The target is the WYL domain-containing protein from the Parcubacteria group.

Target sequence: MSKCKYKNMNYTTLETIKKAGRSRIILRIIYTEKDGVNEGWRHIEPYSLSGDGNNYALFAWDIEKGGIRRFTLSRIDDVELTAKTFIPRYPVEIL

Starting nanobody, numbered sequentially rather than by an antibody scheme: QVQLQESGGGLVQPGGSLRLSCAASGRISSLKWGGWFRQAPGKGREFVASILRTIPFEDYTDSVKGRFTISRDNAKNTMYLQMNNLKPEDTATYYCARSKKFLLGGDYSKFEHWGQGTQVTVSS

Predicted starting complex, target first:
Amino acid sequence: MSKCKYKNMNYTTLETIKKAGRSRIILRIIYTEKDGVNEGWRHIEPYSLSGDGNNYALFAWDIEKGGIRRFTLSRIDDVELTAKTFIPRYPVEIL
Amino acid sequence: QVQLQESGGGLVQPGGSLRLSCAASGRISSLKWGGWFRQAPGKGREFVASILRTIPFEDYTDSVKGRFTISRDNAKNTMYLQMNNLKPEDTATYYCARSKKFLLGGDYSKFEHWGQGTQVTVSS
Repeated sequence: MSKCKYKNMNYTTLETIKKAGRSRIILRIIYTEKDGVNEGWRHIEPYSLSGDGNNYALFAWDIEKGGIRRFTLSRIDDVELTAKTFIPRYPVEIL
Repeated sequence: QVQLQESGGGLVQPGGSLRLSCAASGRISSLKWGGWFRQAPGKGREFVASILRTIPFEDYTDSVKGRFTISRDNAKNTMYLQMNNLKPEDTATYYCARSKKFLLGGDYSKFEHWGQGTQVTVSS
């Protein structure tokens, strides 16, 4: 219910990610792994977003773990813009 | 028009190594994804490895992890597959491909450009 309200007001998950990519804003996310593991909030630098229809993947630098990881958008439980920006390590291809 | 050409296939003994190359002609700047696929006689084409053009992300099918390495040289519009510790079950025609979009699970039906293939044969 709150996700539908959130989407109707300002941003969807996809639009939040696109904003962060264009403005080089660090995101924080809650992500559930395929095996069900969820490690709480973690911070990412978004670099590439690819997919079609309802099947998107975000490729981002996971700040806590140190590396590019693939985040399936359907398994992102929550996403928020932070107040911090990043200096890109790689070209940002999110438009 | 983008064209892809594989090279580097051949006959090798088990435990040996080969390096495949895939040279692209034409503009590939919008093709975010590169990949290698293989097809053994009597089998369907299967995913081997994929790479993003501009960020360090690589993915592999389980049977080649630790033995194969995909890489790229963007200045030469070329991607590579280094194949080490080759086994008879690696025998196949190897194809390179590139695409604007990546779909989860290595869905090759969405790859837009394909090479003609290069034969790799691993036998004693």

All structures and outcomes here are computed predictions, not measurements of binding.

## Mutant 1: L52G/P56L/D59V

Three residues change in the binder's CDR2. L52 packs against target F59, P56 rests on target I68 and Y90, and D59 forms a salt bridge with target R70.

Predicted affinity falls sharply, and the mutant cannot be placed reliably on the target. A hydrophobic side chain, a rigid proline and a charge disappear together, so we cannot tell which loss matters. The starting design stays.

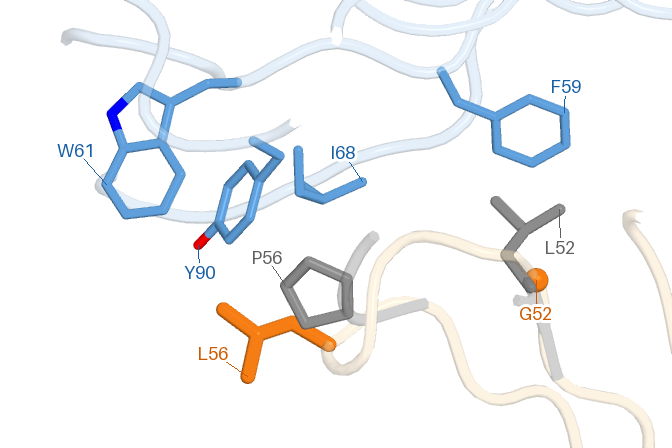
P56L and L52G overlaid on the starting pose near target F59, I68 and Y90, with old side chains gray, new ones orange and target residues blue. Dashes in these pictures mark polar contacts in a single prediction; the description keeps to bonds found in a majority of the models.

## Mutant 2: L52G

Now L52G is made alone, removing the leucine side chain that lies against target F59.

This is predicted to impair binding severely, again leaving the binding geometry uncertain. Glycine offers the aromatic ring no side chain and makes the backbone more flexible, and either could be responsible. This mutation could account for mutant 1 by itself, though that does not clear the other two.

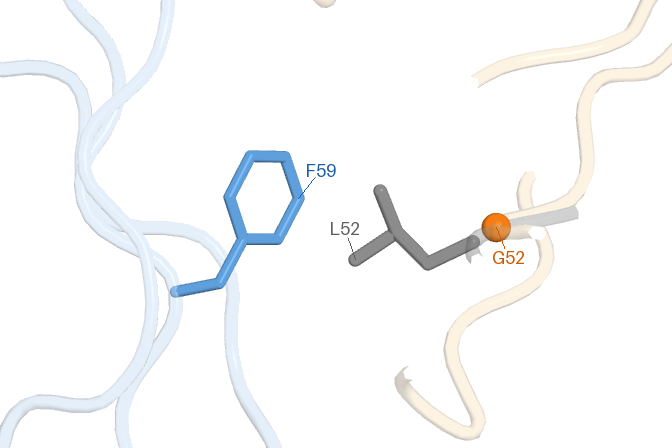
L52G beside target F59.

## Mutant 3: D59Q

Binder D59, the salt-bridge partner of target R70, becomes a neutral glutamine.

Predicted affinity is essentially unchanged, and the mutation is not kept. Q59 hydrogen-bonds to the same arginine, while binder L103 gains packing against target N55 and A57. A full negative charge therefore seems dispensable here, at least when these contacts replace it.

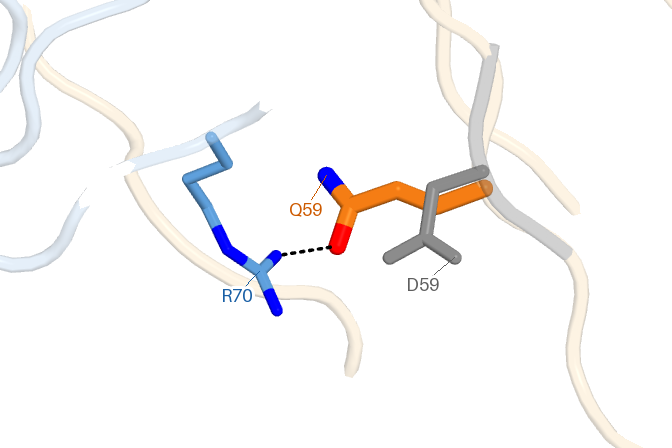
D59Q next to target R70.

## Mutant 4: L103W

In CDR3, binder L103 only grazes target G51 and D52. The mutation puts a much larger tryptophan there.

Predicted binding holds about level, so the leucine stays. The new ring packs on target D52, which shows that an added contact need not bring a net gain.

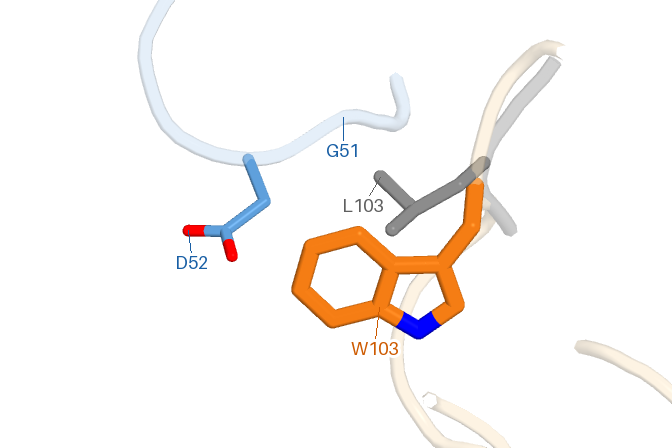
L103W near target G51 and D52.

## Mutant 5: K32Y/F102E

Binder K32, in CDR1, hydrogen-bonds to the backbone of target L49. Binder F102 uses its own backbone to hydrogen-bond to target S50.

The pair is predicted to impair binding and is discarded. No dependable complex emerges to show why. Tyrosine may fail to reproduce the lysine's bond, or glutamate may be poorly suited to a site that held an aromatic ring.

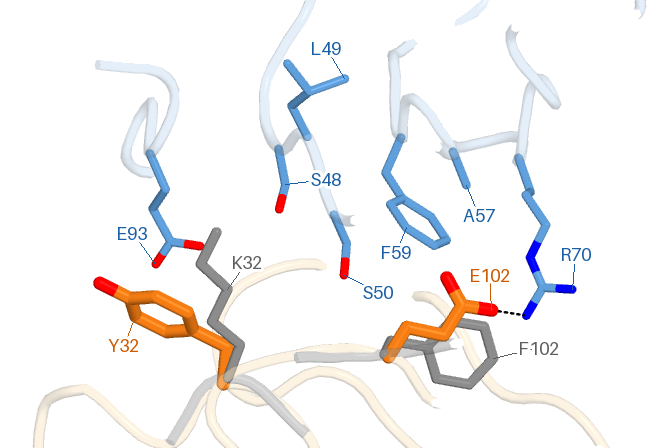
K32Y and F102E among target residues including L49, S50 and F59.

## Mutant 6: I55P/F57A/L103I

Binder I55 sits against target Y47, I68 and Y90, and binder F57 against target F59, I68 and R70. Binder L103 makes only light contact with target G51 and D52.

Predicted affinity falls, with no trustworthy pose to inspect. Alanine removes a broad ring and proline restricts the backbone, so disturbed CDR2 packing is a plausible cause, but the three effects cannot be separated.

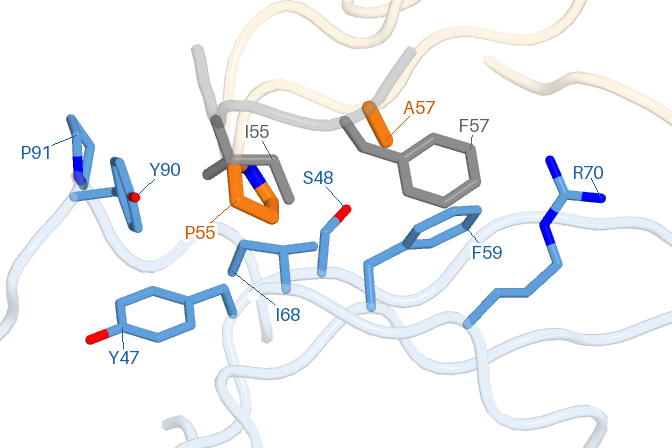
I55P and F57A facing target Y47, F59, I68, R70 and Y90.

## Mutant 7: P56I/F102Y

Isoleucine replaces the binder proline that rests on target I68 and Y90. Binder F102, whose backbone bonds to target S50, gains a hydroxyl.

The result is a large fall in predicted affinity, and the starting sequence remains the best design so far. The docking is too uncertain to read contacts from. Losing a proline that may shape the loop looks like the more drastic change, although this pair alone cannot establish that.

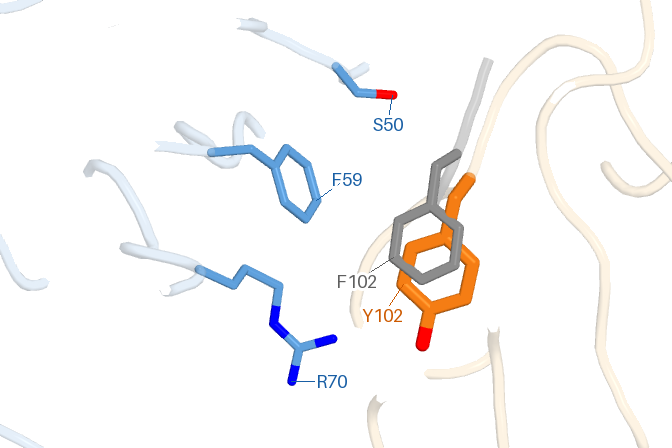
F102Y with target S50, F59 and R70.

## Mutant 8: T54L

Binder T54 packs on target P91 and hydrogen-bonds to target E93. Leucine is larger and has no hydroxyl.

Predicted affinity rises, making this the best design so far. L54 keeps the contact with target P91 and gives up the hydrogen bond. A larger nonpolar side chain probably suits the proline ring better, and a hydrogen bond can be worth little when water could supply it instead.

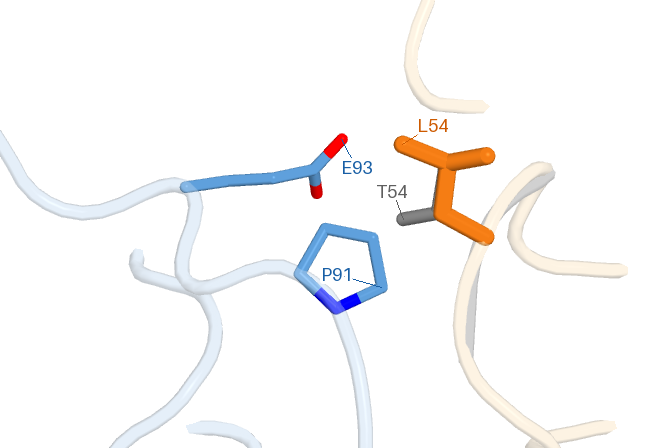
T54L beside target P91 and E93.

## Mutant 9: W33L/I55N

In the T54L design, binder W33 hydrogen-bonds to target S50 and packs on target F59. Binder I55 lies against target Y47, I68 and Y90.

Changing both is predicted to impair binding greatly, and neither mutation is kept. Without a reliable structure, we can only reason from chemistry: leucine cannot make the indole's hydrogen bond, and asparagine brings a polar amide to a largely hydrophobic patch.

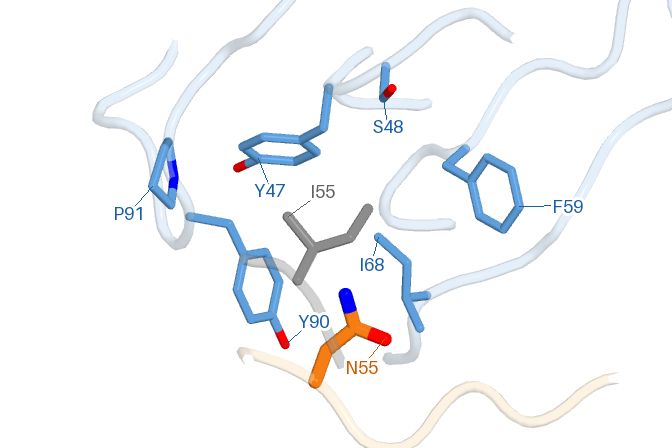
I55N near target Y47, I68 and Y90.

## Mutant 10: I55L

The same binder isoleucine, in contact with target Y47, I68 and Y90, now becomes its isomer leucine.

This mutation is predicted to improve binding and joins T54L in the best design so far. L55 touches the same target residues, and its neighbour L54 now also packs on target E93. Since size and hydrophobicity hardly change, the gain probably comes from shape, with the branch point one carbon farther from the backbone.

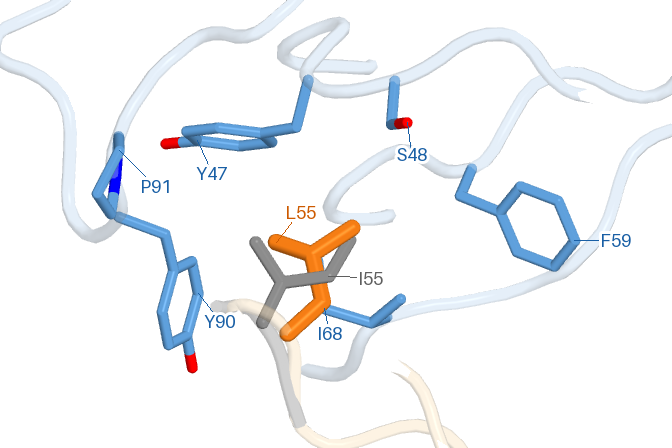
I55L with target Y47, I68, Y90 and P91.

## Mutant 11: P56E

Binder P56, which lies on target I68 and Y90, is replaced by glutamate.

Predicted affinity falls steeply, so proline stays. The mutant has no well-defined placement on the target. It may pay twice, by loosening the loop and by putting a charge against a mostly nonpolar surface.

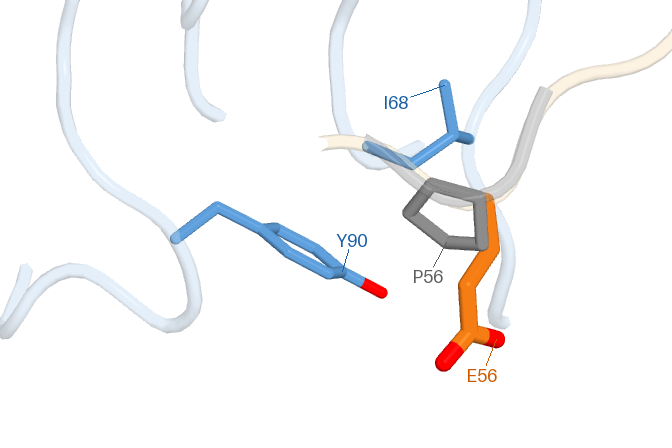
P56E beside target I68 and Y90.

## Mutant 12: F57Y/K101L

Binder F57 packs on target F59, I68 and R70. In the best design so far, binder K101 forms a salt bridge with target D52.

There is no clear change in predicted affinity, and the pair is not carried forward. Y57 keeps the ring's partners, while L101 merely brushes target S50 and G51. Target F59 loses contact with binder W33 but gains binder L55 and F102. Either the salt bridge contributes little or the other changes offset its loss.

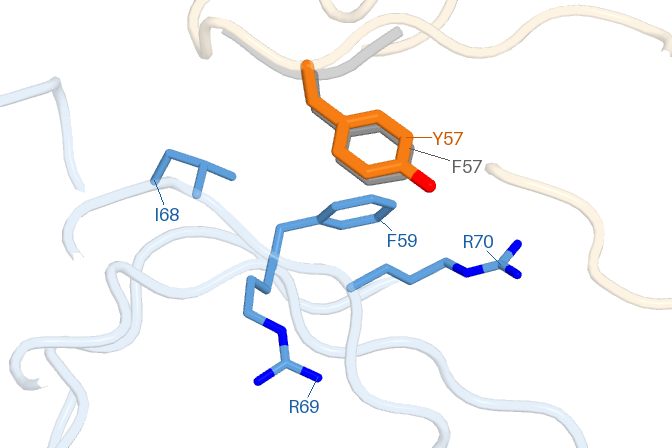
F57Y against target F59, I68 and R70.

## Mutant 13: D59E/K101E

Both mutations alter salt bridges. Binder D59, paired with target R70, grows by one carbon, and binder K101, paired with target D52, reverses its charge.

Predicted affinity rises, and both enter the best design so far. E59 maintains the bridge to target R70, while E101 hydrogen-bonds to target S50 and the backbone of target G51. The longer reach of E59, the new bonds from E101, or both could explain the gain.

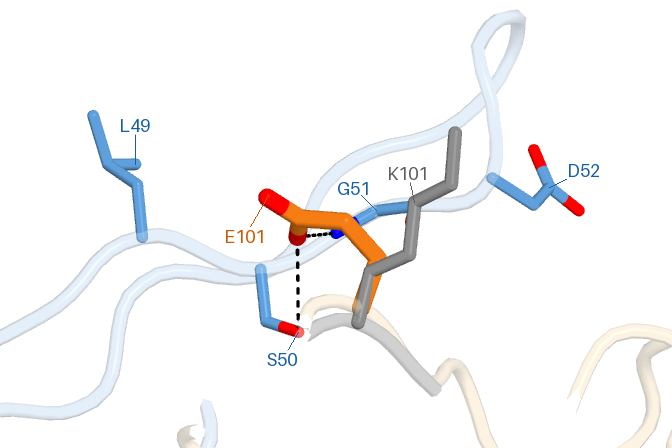
K101E near target S50, G51 and D52.

## Mutant 14: K32A/W33T/E101Y

Binder K32 bonds to the backbone of target L49 and packs on target E93. Binder W33 bonds to target S50 and lies against both it and target F59. Binder E101 bonds to target S50 and G51.

Together the mutations are predicted to impair binding badly and are rejected. No credible pose remains. All three original side chains hydrogen-bond to one short stretch of the target, so replacing them at once probably removes much of the hold on it.

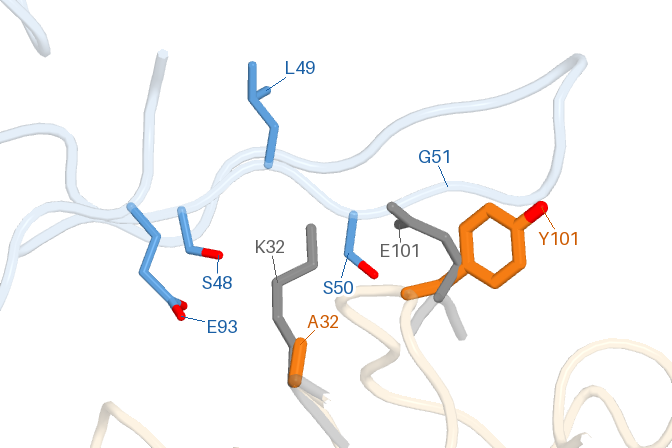
E101Y and K32A overlaid on the earlier design's pose near target L49, S50, G51 and E93.

## Mutant 15: P56I

P56I returns on its own, changing the binder residue that touches target I68 and Y90.

Predicted affinity falls a long way, and the mutation is dropped. I56 still reaches target Y90 but loses target I68. Both a charged and a hydrophobic replacement have now done poorly alone, which suggests that this position depends on proline's ring shape or backbone constraint.

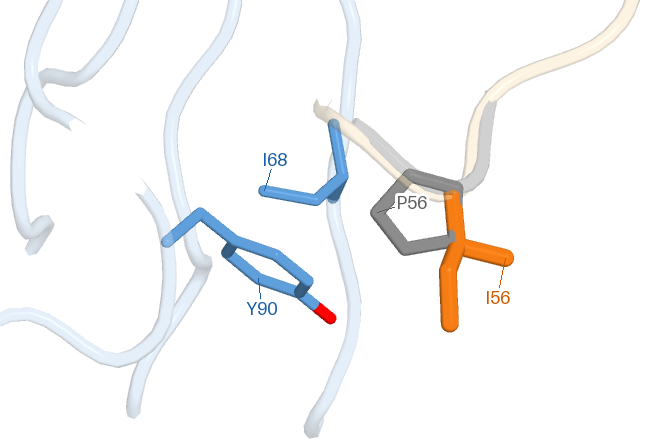
P56I next to target I68 and Y90.

## Mutant 16: F57Y/K100R/F102W

Binder F57 lies on target F59, I68 and R70. Binder K100 has no consistent partner on the target, and the backbone of binder F102 bonds to target S50.

The combination is predicted to improve binding and becomes the best design so far. Y57 and W102 preserve the earlier contacts, and R100 still makes no lasting one. Binder L103, however, gains packing on target G51 and Y56. CDR3 may settle more closely, but the contacts do not reveal which mutation is responsible.

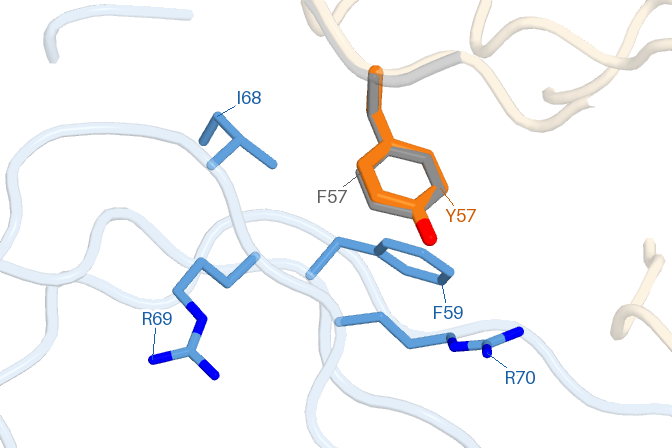
F57Y with target F59, I68, R69 and R70.

## Mutant 17: L52F/E59D/L104E

Binder L52 packs on target F59. Binder E59 forms the salt bridge with target R70, a residue that binder L104 only skims.

Predicted affinity falls, and none of the three is kept. F52 packs on target S48 and F59. D59 loses steady contact, while E104 takes over the bridge and touches target N55. Other contacts appear, including a hydrogen bond from binder Y57 to target R70, but binder K32, W33 and L103 lose their packing on target E93, S50 and G51, respectively. The rearrangement apparently costs more than it returns.

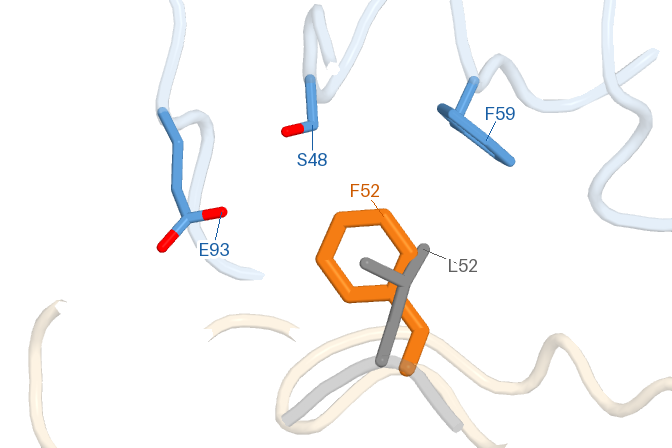
L52F near target S48, F59 and E93.

## Mutant 18: L54K/L103W

Binder L54 rests on target P91 and E93. Binder L103 by now packs against target G51, D52, N55, Y56 and A57.

These mutations are predicted to impair binding and are set aside. K54 retains only target P91, W103 just grazes target D52, and binder W102 loses its backbone bond to target S50. L103W was neutral in mutant 4, when the leucine made little contact. Tryptophan may be too bulky for the closer fit, though L54K could also explain the fall.

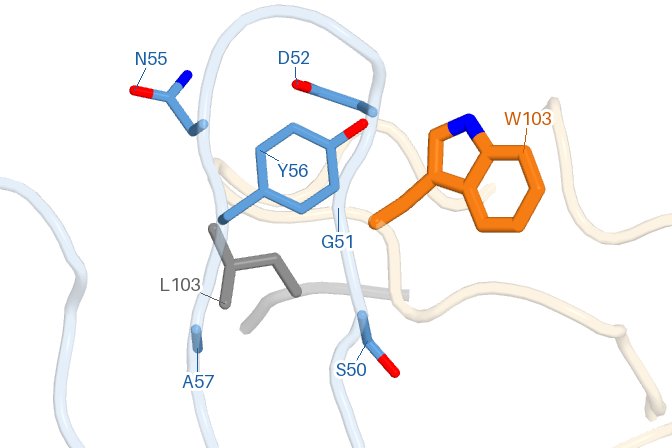
L103W among target S50, G51, D52, N55, Y56 and A57.

## The final design and what the target favors

The best design overall is mutant 16, which carries T54L/I55L/F57Y/D59E/K100R/K101E/F102W. Its predicted affinity is far above that of the start, and its interface is modelled with confidence.

Final sequence: QVQLQESGGGLVQPGGSLRLSCAASGRISSLKWGGWFRQAPGKGREFVASILRLLPYEEYTDSVKGRFTISRDNAKNTMYLQMNNLKPEDTATYYCARSREWLLGGDYSKFEHWGQGTQVTVSS

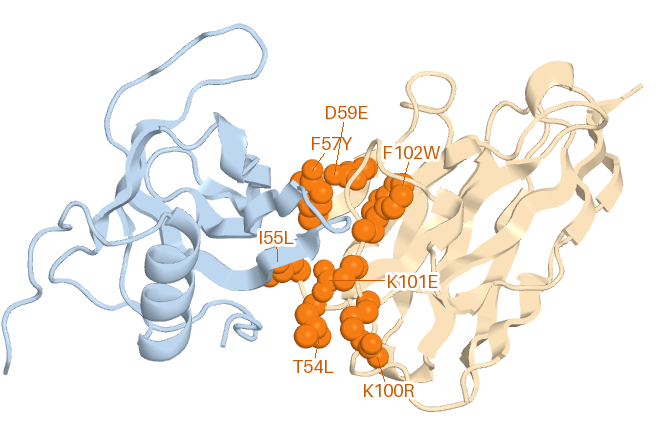
The final complex, with the target pale blue, the binder pale orange and the side chains that differ from the start as orange spheres.

The predictions favor a hydrophobic CDR2 with a particular shape. Binder L52 covers target F59, binder L54 meets target P91, and binder L55 fits against target Y47, I68 and Y90. Beside them belong a proline at binder position 56 and an aromatic ring at 57.

Polar contacts surround this patch. Binder K32, W33 and E101, along with the backbone of W102, hydrogen-bond to the target stretch from L49 to G51, and binder L103 packs alongside. Binder position 59 suits a partner for target R70: glutamate serves in the final design, though glutamine matches aspartate in the starting one.

The predictions argue most clearly against glycine at binder position 52 and against replacing P56. Combined mutations also suggest avoiding a polar residue at binder position 55, smaller side chains at 33 and 57, and new contacts that come at the expense of established ones.